User: The target is a bacterial AMMECR1 domain-containing protein.

Target sequence: MEEEKRKKVLLELARKAIEKTLANNRLTITPLSEIIDIEKEKELAEILEEKKGVFVTLKKSGQVRGCIGTISKDEIWIQVQKYAVFSAFNDPRFPPVEKEELKDIKIEISVLDDPKDIKNIEEIELGKDGIIMEIGGKGGVLLPEVAVEYGVKTPQEFLEMLCRKIGIPNDSWKKAKIKKFRTEKITE

Starting minibinder: MKLTYDEFIERYGPNAELLYFDDMEDENTVDILLLRPDGSILYARGVWDEDTGDAEYELQRVYEP

Folding the sequences together gives this model.
Amino acid sequence: MEEEKRKKVLLELARKAIEKTLANNRLTITPLSEIIDIEKEKELAEILEEKKGVFVTLKKSGQVRGCIGTISKDEIWIQVQKYAVFSAFNDPRFPPVEKEELKDIKIEISVLDDPKDIKNIEEIELGKDGIIMEIGGKGGVLLPEVAVEYGVKTPQEFLEMLCRKIGIPNDSWKKAKIKKFRTEKITE
Amino acid sequence: MKLTYDEFIERYGPNAELLYFDDMEDENTVDILLLRPDGSILYARGVWDEDTGDAEYELQRVYEP
């Protein structure tokens, strides 16, 4: 199944990016052609070249060890590598990942489906939809799982959380551009 | 140096892309990650100011490409 191969390749690329970046001491991207035979596997290459936003989460002992993402769309085979590295080394909440840690780290990739504008906040399904807010040049994102993790009870509460994350008044969502999105979660 | 959001973006972030954490930050602080075209990442922390209704941001770290 091409989808199972896609998941395996994305996880392999993410892990290799961290390993190579540790070895080279700089962001090191593995070309797609080194992992698959693009001429023989054109369908697989096409789905690996889809342009989507991604988040890469590194987990250690069931806890987040780093997680950085983007809503900007670019080819996911590149995105998972960049964001694996950013999550490992450039997340200011945590020290950089060390070589000895890698065996204890599990990689999780969230591929973001195309966001949809919403007209009514009741369209947001807590636990299933992530949200994006844009207002006055500021922007923010909350992944679907955040609503469950924090026990969010209403769409308004979720939007107010995002306002706080962005650093704007809680009622700013009334003036903001709001989108919802779903994610495909790929785990090791 | 503390800057408003717009001043910070004007000074450090023209043509930069916002990067996002998965989770909530500190109650009274707001974090910004900017990916610049040269591949560097800037980390700034803003502190909410109730008097102005906005946060003021200070560059905390630069991650080199």
């Amino acid at each position: 199944m091409e989808e199972e191969k896609r998941k395996k390749v994305l996880l392999e690329l993410a892990r290799k990016a961290i390993e190579k970046t540790l070895a080279n001491n700089r962001l090191t991207i593995t070309p797609l052609s080194e992992i698959i035979d693009i001429e023989k596997e054109k369908e697989l290459a096409e789905i690996l070249e889809e342009k989507k936003g991604v988040f890469v989460t590194l987990k250690k002992s069931g806890q987040v060890r780093g997680c950085i993402g983007t809503i900007s769309k670019d080819e996911i085979w590149i995105q998972v590598q960049k964001y694996a590295v950013f999550s490992a080394f450039n997340d200011p909440r945590f020290p950089p990942v060390e070589k000895e840690e890698l065996k204890d780290i599990k990689i999780e990739i969230s591929v973001l489906d195309d966001p949809k504008d919403i007209k009514n906040i009741e369209e947001i399904e807590l636990g299933k939809d992530g949200i994006i807010m844009e207002i006055g040049g500021k922007g923010g994102v909350l992944l679907p799982e955040v609503a469950v993790e924090y026990g969010v009870k209403t769409p308004q509460e979720f939007l107010e959380m995002l306002c706080r994350k962005i650093g704007i008044p809680n009622d700013s969502w009334k003036k903001a551009k709001i989108k919802k999105f779903r994610t495909e979660k790929i785990t090791e | 140096m503390k800057l408003t959001y717009d001043e910070f973006i004007e000074r450090y972030g023209p043509n930069a892309e916002l990067l996002y954490f998965d989770d909530m930050e500190d109650e009274n602080t707001v974090d910004i990650l900017l990916l610049r075209p040269d591949g560097s990442i800037l980390y700034a922390r803003g502190v909410w100011d109730e008097d102005t209704g906005d946060a003021e941001y200070e560059l905390q770290r630069v991650y080199e490409p």

Advisor: All structures and binding effects here are computed estimates that would need confirming by experiment.

User: Sort E17Y+L18F+Y43F by its prediction: stronger binder, weaker binder, or no change.

Advisor: Essentially no predicted change, so the starting design remains the baseline. Binder E17 hydrogen-bonds to target T70 and S72, whereas Y17 only grazes S72. Binder F18 stays at the edge of the interface, and F43 rests against target P92 as the tyrosine does.

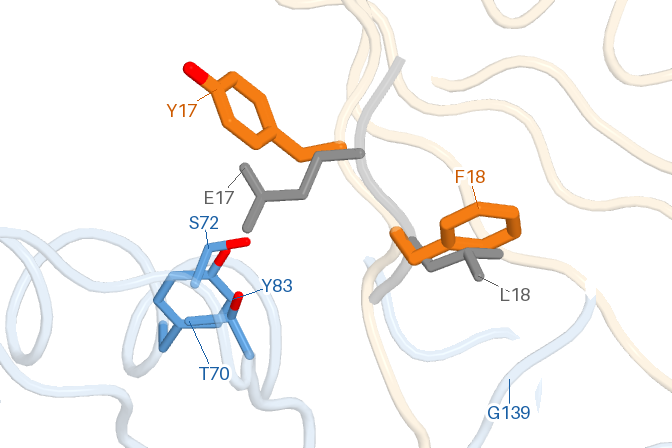
E17Y and L18F near target T70, S72 and Y83, with old side chains gray, new ones orange and target residues blue. The close-ups each come from a single predicted structure, whose polar contacts are dashed; the text goes by what most predictions agree on, which may be fewer bonds.

User: Could Y20F+V30T+L33I+P65S weaken the interaction?

Advisor: Yes, the prediction is weaker, and the baseline stays. Binder F20 keeps the tyrosine's contacts and adds target G139, while I33 still meets target P92 and position 65 stays clear. Binder T30 trades nonpolar contact with target I166 for a backbone hydrogen bond, and binder D23 leaves target Y150. Either loss might contribute.

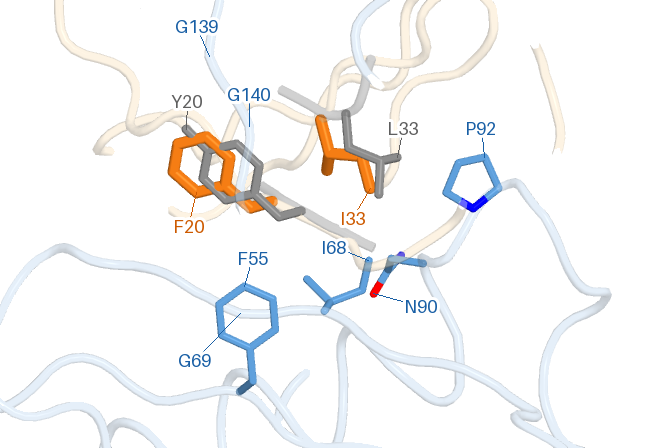
Y20F and L33I with target F55, G69, P92 and G139.

User: Determine whether predicted binding rises after L19A+D22M+Y63F.

Advisor: No, it falls. Binder L19 lies against target I68, Y83 and F86, a hydrophobic patch that alanine can hardly reach. Binder M22 gives up a salt bridge to target R93 but gains L143 and V146, and F63 still touches target N90. Binder D23 also loses its hydrogen bonds, so the cost may be shared.

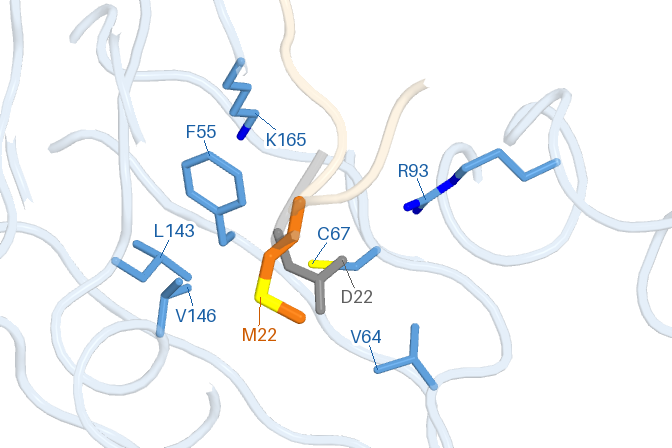
D22M among target C67, R93, L143 and V146.

User: Is binding enhanced by D23E+E25K+Y63Q?

Advisor: No, it is predicted to be greatly diminished. Binder E23 pairs with target R93 but abandons the aspartate's hydrogen bonds to target Y150 and K165. In the binder's same loop, E25 touches target K165 and K25 does not, plausibly because like charges repel. Binder Q63 retains little contact with target N90.

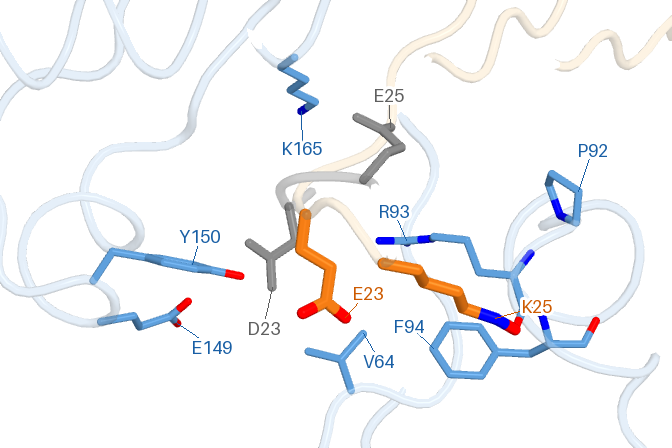
D23E and E25K near target R93, Y150 and K165.

User: Classify L18F+M24F+L33R as affinity-enhancing, affinity-reducing, or neutral.

Advisor: Strongly affinity-reducing in the prediction. The mutant cannot be placed reliably on the target, so its contacts are unknown. In the baseline, binder M24 lies against target Y150, M161 and K165, and strand residue L33 against target P92. A charge at 33 could be disruptive, but no substitution is isolated.

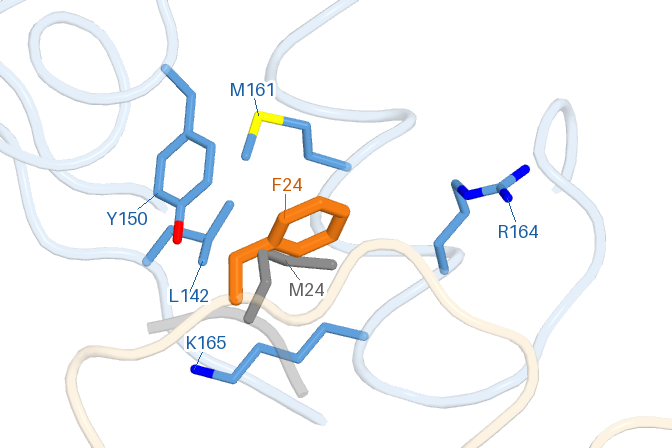
M24F beside target Y150, M161 and K165.

User: Which bin does L18Q+Y20F+D22A+I32L fall into: stronger, weaker, or unchanged?

Advisor: A stronger predicted binder, and it becomes the baseline. Binder Q18 hydrogen-bonds to the backbone of target G139, which F20 also touches. Binder A22 nestles against target F55, C67 and L143, a nonpolar site that may suit it better than aspartate. Binder D23 leaves target Y150 and the like-charged E149 to take over the R93 salt bridge, while L32 makes no lasting contact. Y20F also appears in an earlier, weaker mutant, so the credit belongs to the combination.

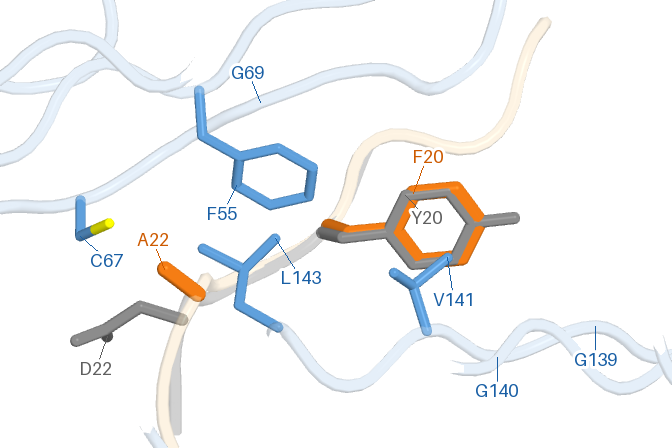
Y20F and D22A with target F55, C67, G139 and L143.

User: Could E17D+F20H+Y43D weaken the interaction?

Advisor: Yes, it is predicted to weaken it severely, leaving no trustworthy bound structure. Baseline F20 fits against target F55, I71 and G139 through V141, and Y43 against target P92. Putting more polar groups at both nonpolar surfaces is a plausible cause, though shortening binder E17 could also matter.

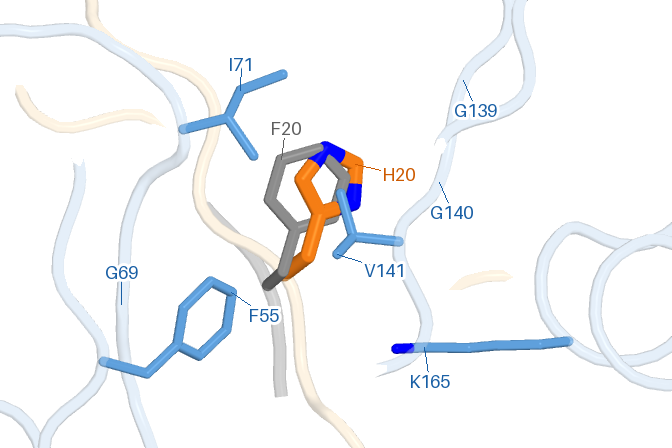
F20H among target F55, I71, G140 and V141.

User: Does modelled binding rise after Y5L+A22V+I41V+Y63F?

Advisor: No, it falls sharply. Binder L5, in the helix, lacks the hydroxyl that bonds to the backbone of target G137. The shorter binder V41 keeps target F86 but loses N90, and binder D23 loses its hydrogen bond to target K165. Binder V22 and F63 keep their partners, so the visible damage lies elsewhere.

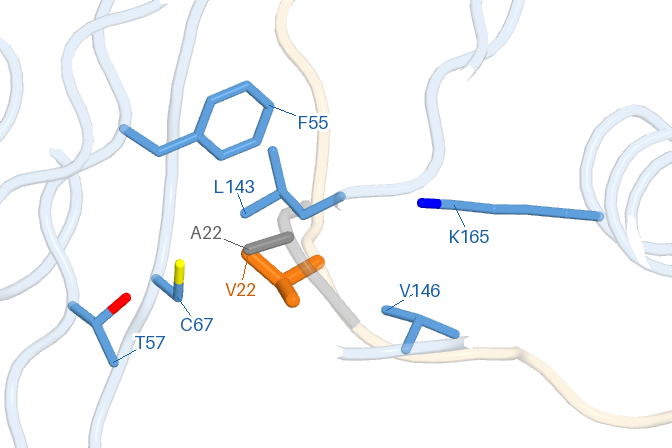
A22V beside target F55, C67 and L143.

User: Is binding enhanced by L19Q+A22P+M24L?

Advisor: No, the prediction is much diminished. Binder Q19 exchanges the hydrophobic patch for a hydrogen bond to the backbone of target G69. Binder P22 moves from its nonpolar site to target K165, and L24 loses all steady contact. The binder's loop appears to have slipped out of place.

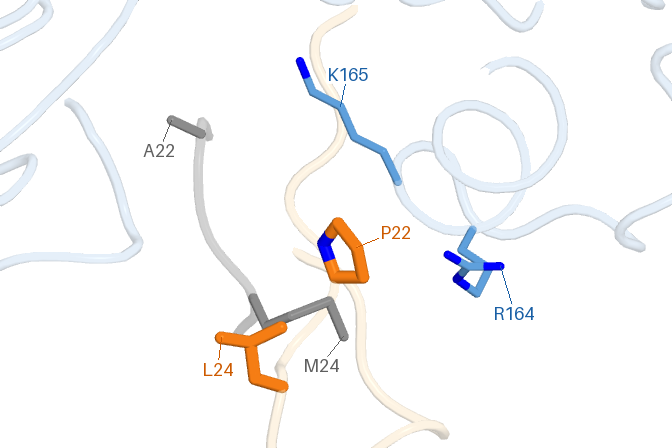
A22P and M24L near target R164 and K165, with the old binder laid onto the new pose.

User: Is F20L+M24F+Y57E+Y63I affinity-enhancing, affinity-reducing, or neutral?

Advisor: It is computed to be heavily affinity-reducing, with no dependable binding arrangement. It removes the binder's ring at 20, the ring at 63 that meets target N90 and P92, and Y57, which only skims the target. Losing those flat surfaces may hurt, but their effects cannot be separated from M24F.

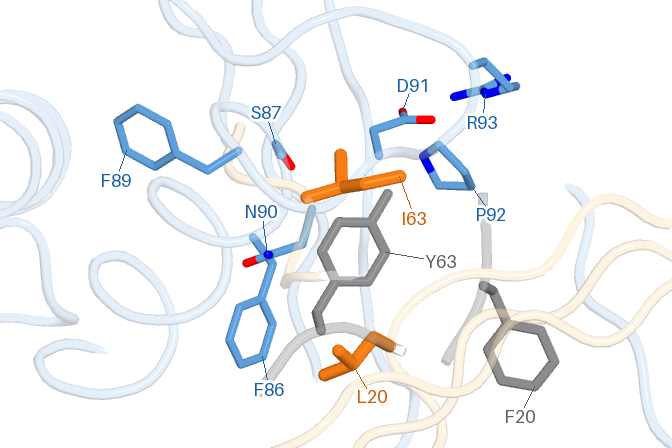
F20L and Y63I laid onto the earlier design's pose, with target F86, N90 and P92 drawn.

User: Sort E17Q+F21Y+A22F+D54A into stronger, weaker, or no change.

Advisor: A far weaker predicted binder. Binder F22 sits against target V146 and E149 instead of in the alanine's site, suggesting that the ring is too large. Binder Y21 loses target D91 and P92, and A54 cannot form the salt bridge to target K138. Binder Q17 still hydrogen-bonds, to target T70 and Y83.

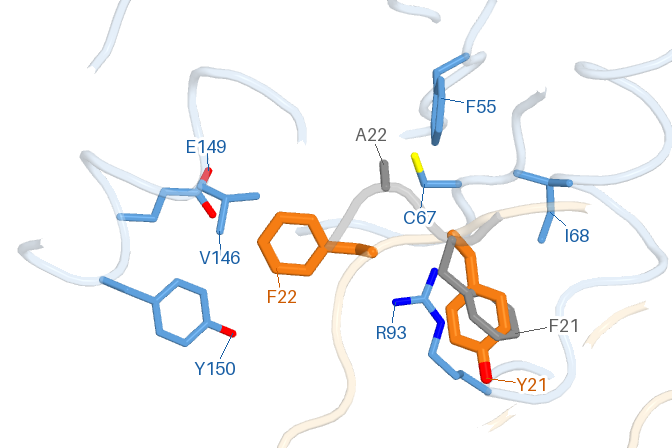
F21Y and A22F with target I68, R93, V146 and E149.

User: Could E17D+A22V+D54S weaken the interaction?

Advisor: Yes, the model expects it to. The shorter binder D17 loses the hydrogen bonds to target T70 and S72, and S54 loses the pairing with target K138. Binder V22 keeps target C67 but leaves F55 and L143, while binder D23 lets go of target R93 and K165.

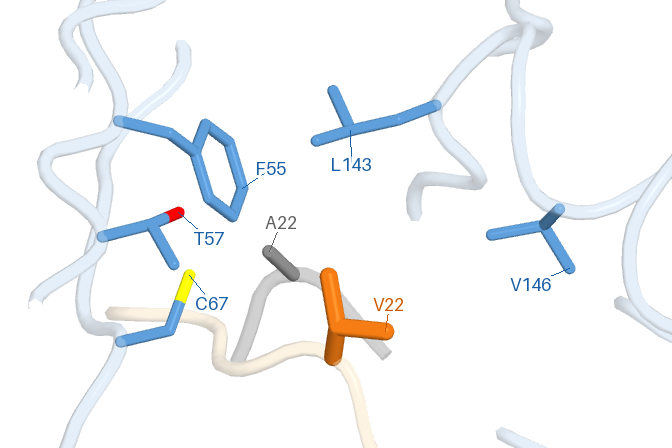
A22V near target F55, C67 and L143.

User: Determine whether binding rises after L19V+A22P+M24I+D31P.

Advisor: No, the prediction stays about flat, and the baseline is kept. Here binder P22 occupies the alanine's site and adds a backbone hydrogen bond with target L143. That may offset binder V19 losing target F86 and I24 losing target Y150. Binder P31 only brushes target K165.

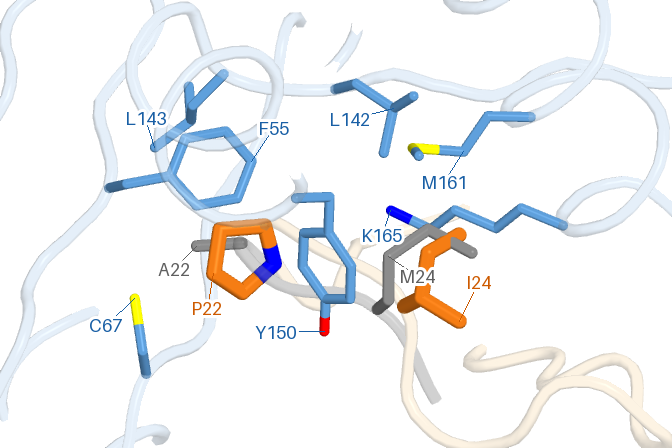
A22P and M24I with target F55, L143, M161 and K165.

User: Is binding enhanced by M24F+I41L+G53E?

Advisor: Yes, it is predicted to be enhanced, and this mutant becomes the baseline. Binder F24 keeps the methionine's partners, target Y150, M161 and K165, adding L142 and a backbone hydrogen bond to Y150. Binder L41 keeps target F86 but loses N90, and E53 hardly reaches target P169. Binder A22 swaps target L143 for a backbone bond with C67. Fuller packing by F24 is a plausible reason, although two much weaker mutants also carry it, so its company seems to matter.

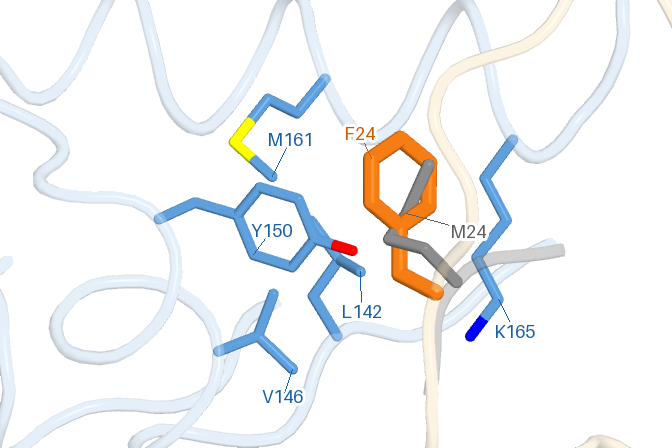
M24F among target L142, Y150, M161 and K165.

User: Classify Q18L+L19Q+A22P+W48Y as affinity-enhancing, affinity-reducing, or neutral.

Advisor: Affinity-reducing, as modelled. Binder L18 cannot make the glutamine's hydrogen bond to target G139. Binder Q19 bonds to target Y83 but gives up I68 and F86, and the smaller Y48 loses target P169. Binder P22 stays in the nonpolar site, though without the backbone bond to target C67.

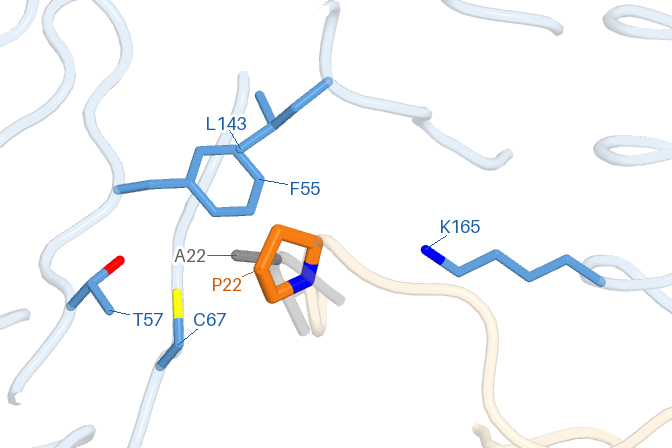
A22P beside target F55, C67 and L143.

User: Where does F20Y+F21E+F24W+L35T belong: stronger, weaker, or unchanged?

Advisor: Much weaker by prediction, and its position on the target is too uncertain to read contacts. Baseline F21 lies against target I68 and D91 through R93, and L35 against target F86. Glutamate and threonine probably suit those surfaces poorly, though the larger rings at 20 and 24 may contribute.

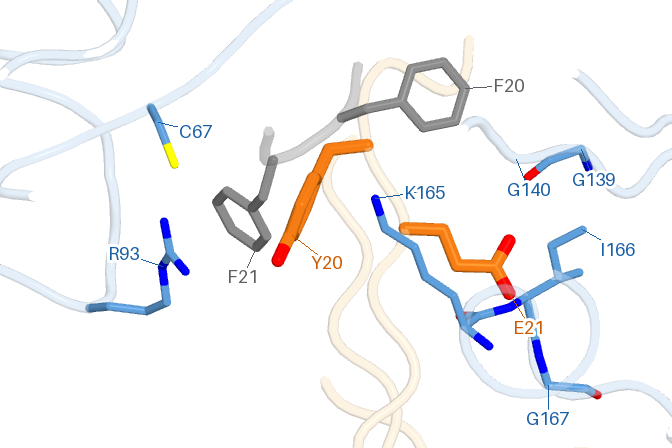
F20Y and F21E laid onto the earlier design's pose, near target R93, G139, G140 and K165.

User: Which design is best overall, and what does this target want?

Advisor: The best carries L18Q+Y20F+D22A+I32L and M24F+I41L+G53E. It is predicted to bind far better than the start, with a confidently modelled interface.

Final sequence: MKLTYDEFIERYGPNAEQLFFADFEDENTVDLLLLRPDGSLLYARGVWDEDTEDAEYELQRVYEP

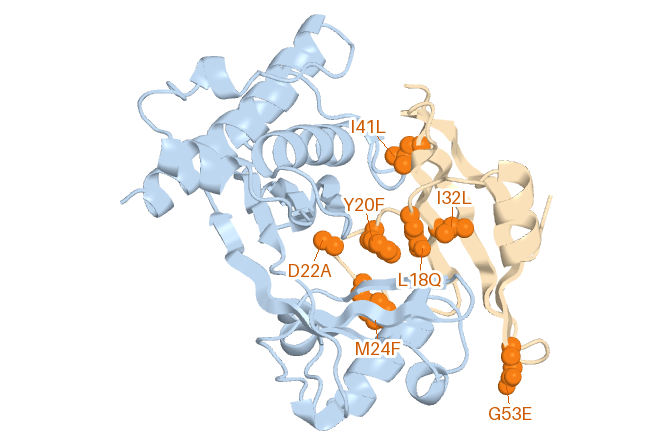
The final complex, with the target pale blue, the binder pale orange and side chains that differ from the start as orange spheres.

The predictions favor an interface carried by the binder's loop from 17 to 24. It wants a hydrophobic side chain at 19 for target I68, Y83 and F86, and aromatic rings at 20 for target F55 and V141 and at 21 for target P92 and R93. A small residue, preferably alanine, suits 22 beside target C67, and phenylalanine at 24 can fill the space by target L142, Y150 and M161.

Around this core, the favored design keeps hydrogen bonds from binder Y5, E17 and Q18, and salt bridges from binder D23, D26 and D54 to target R93, R164 and K138. Binder L33, L35, L41, Y43, W48 and Y63 supply further packing from the strands.

Although every substitution is seen only in combination, the predictions argue against polar replacements at 19, 20 and 21, alanine at 19, valine or larger side chains at 22, charges at 33 and 43, and removing the acid at 54.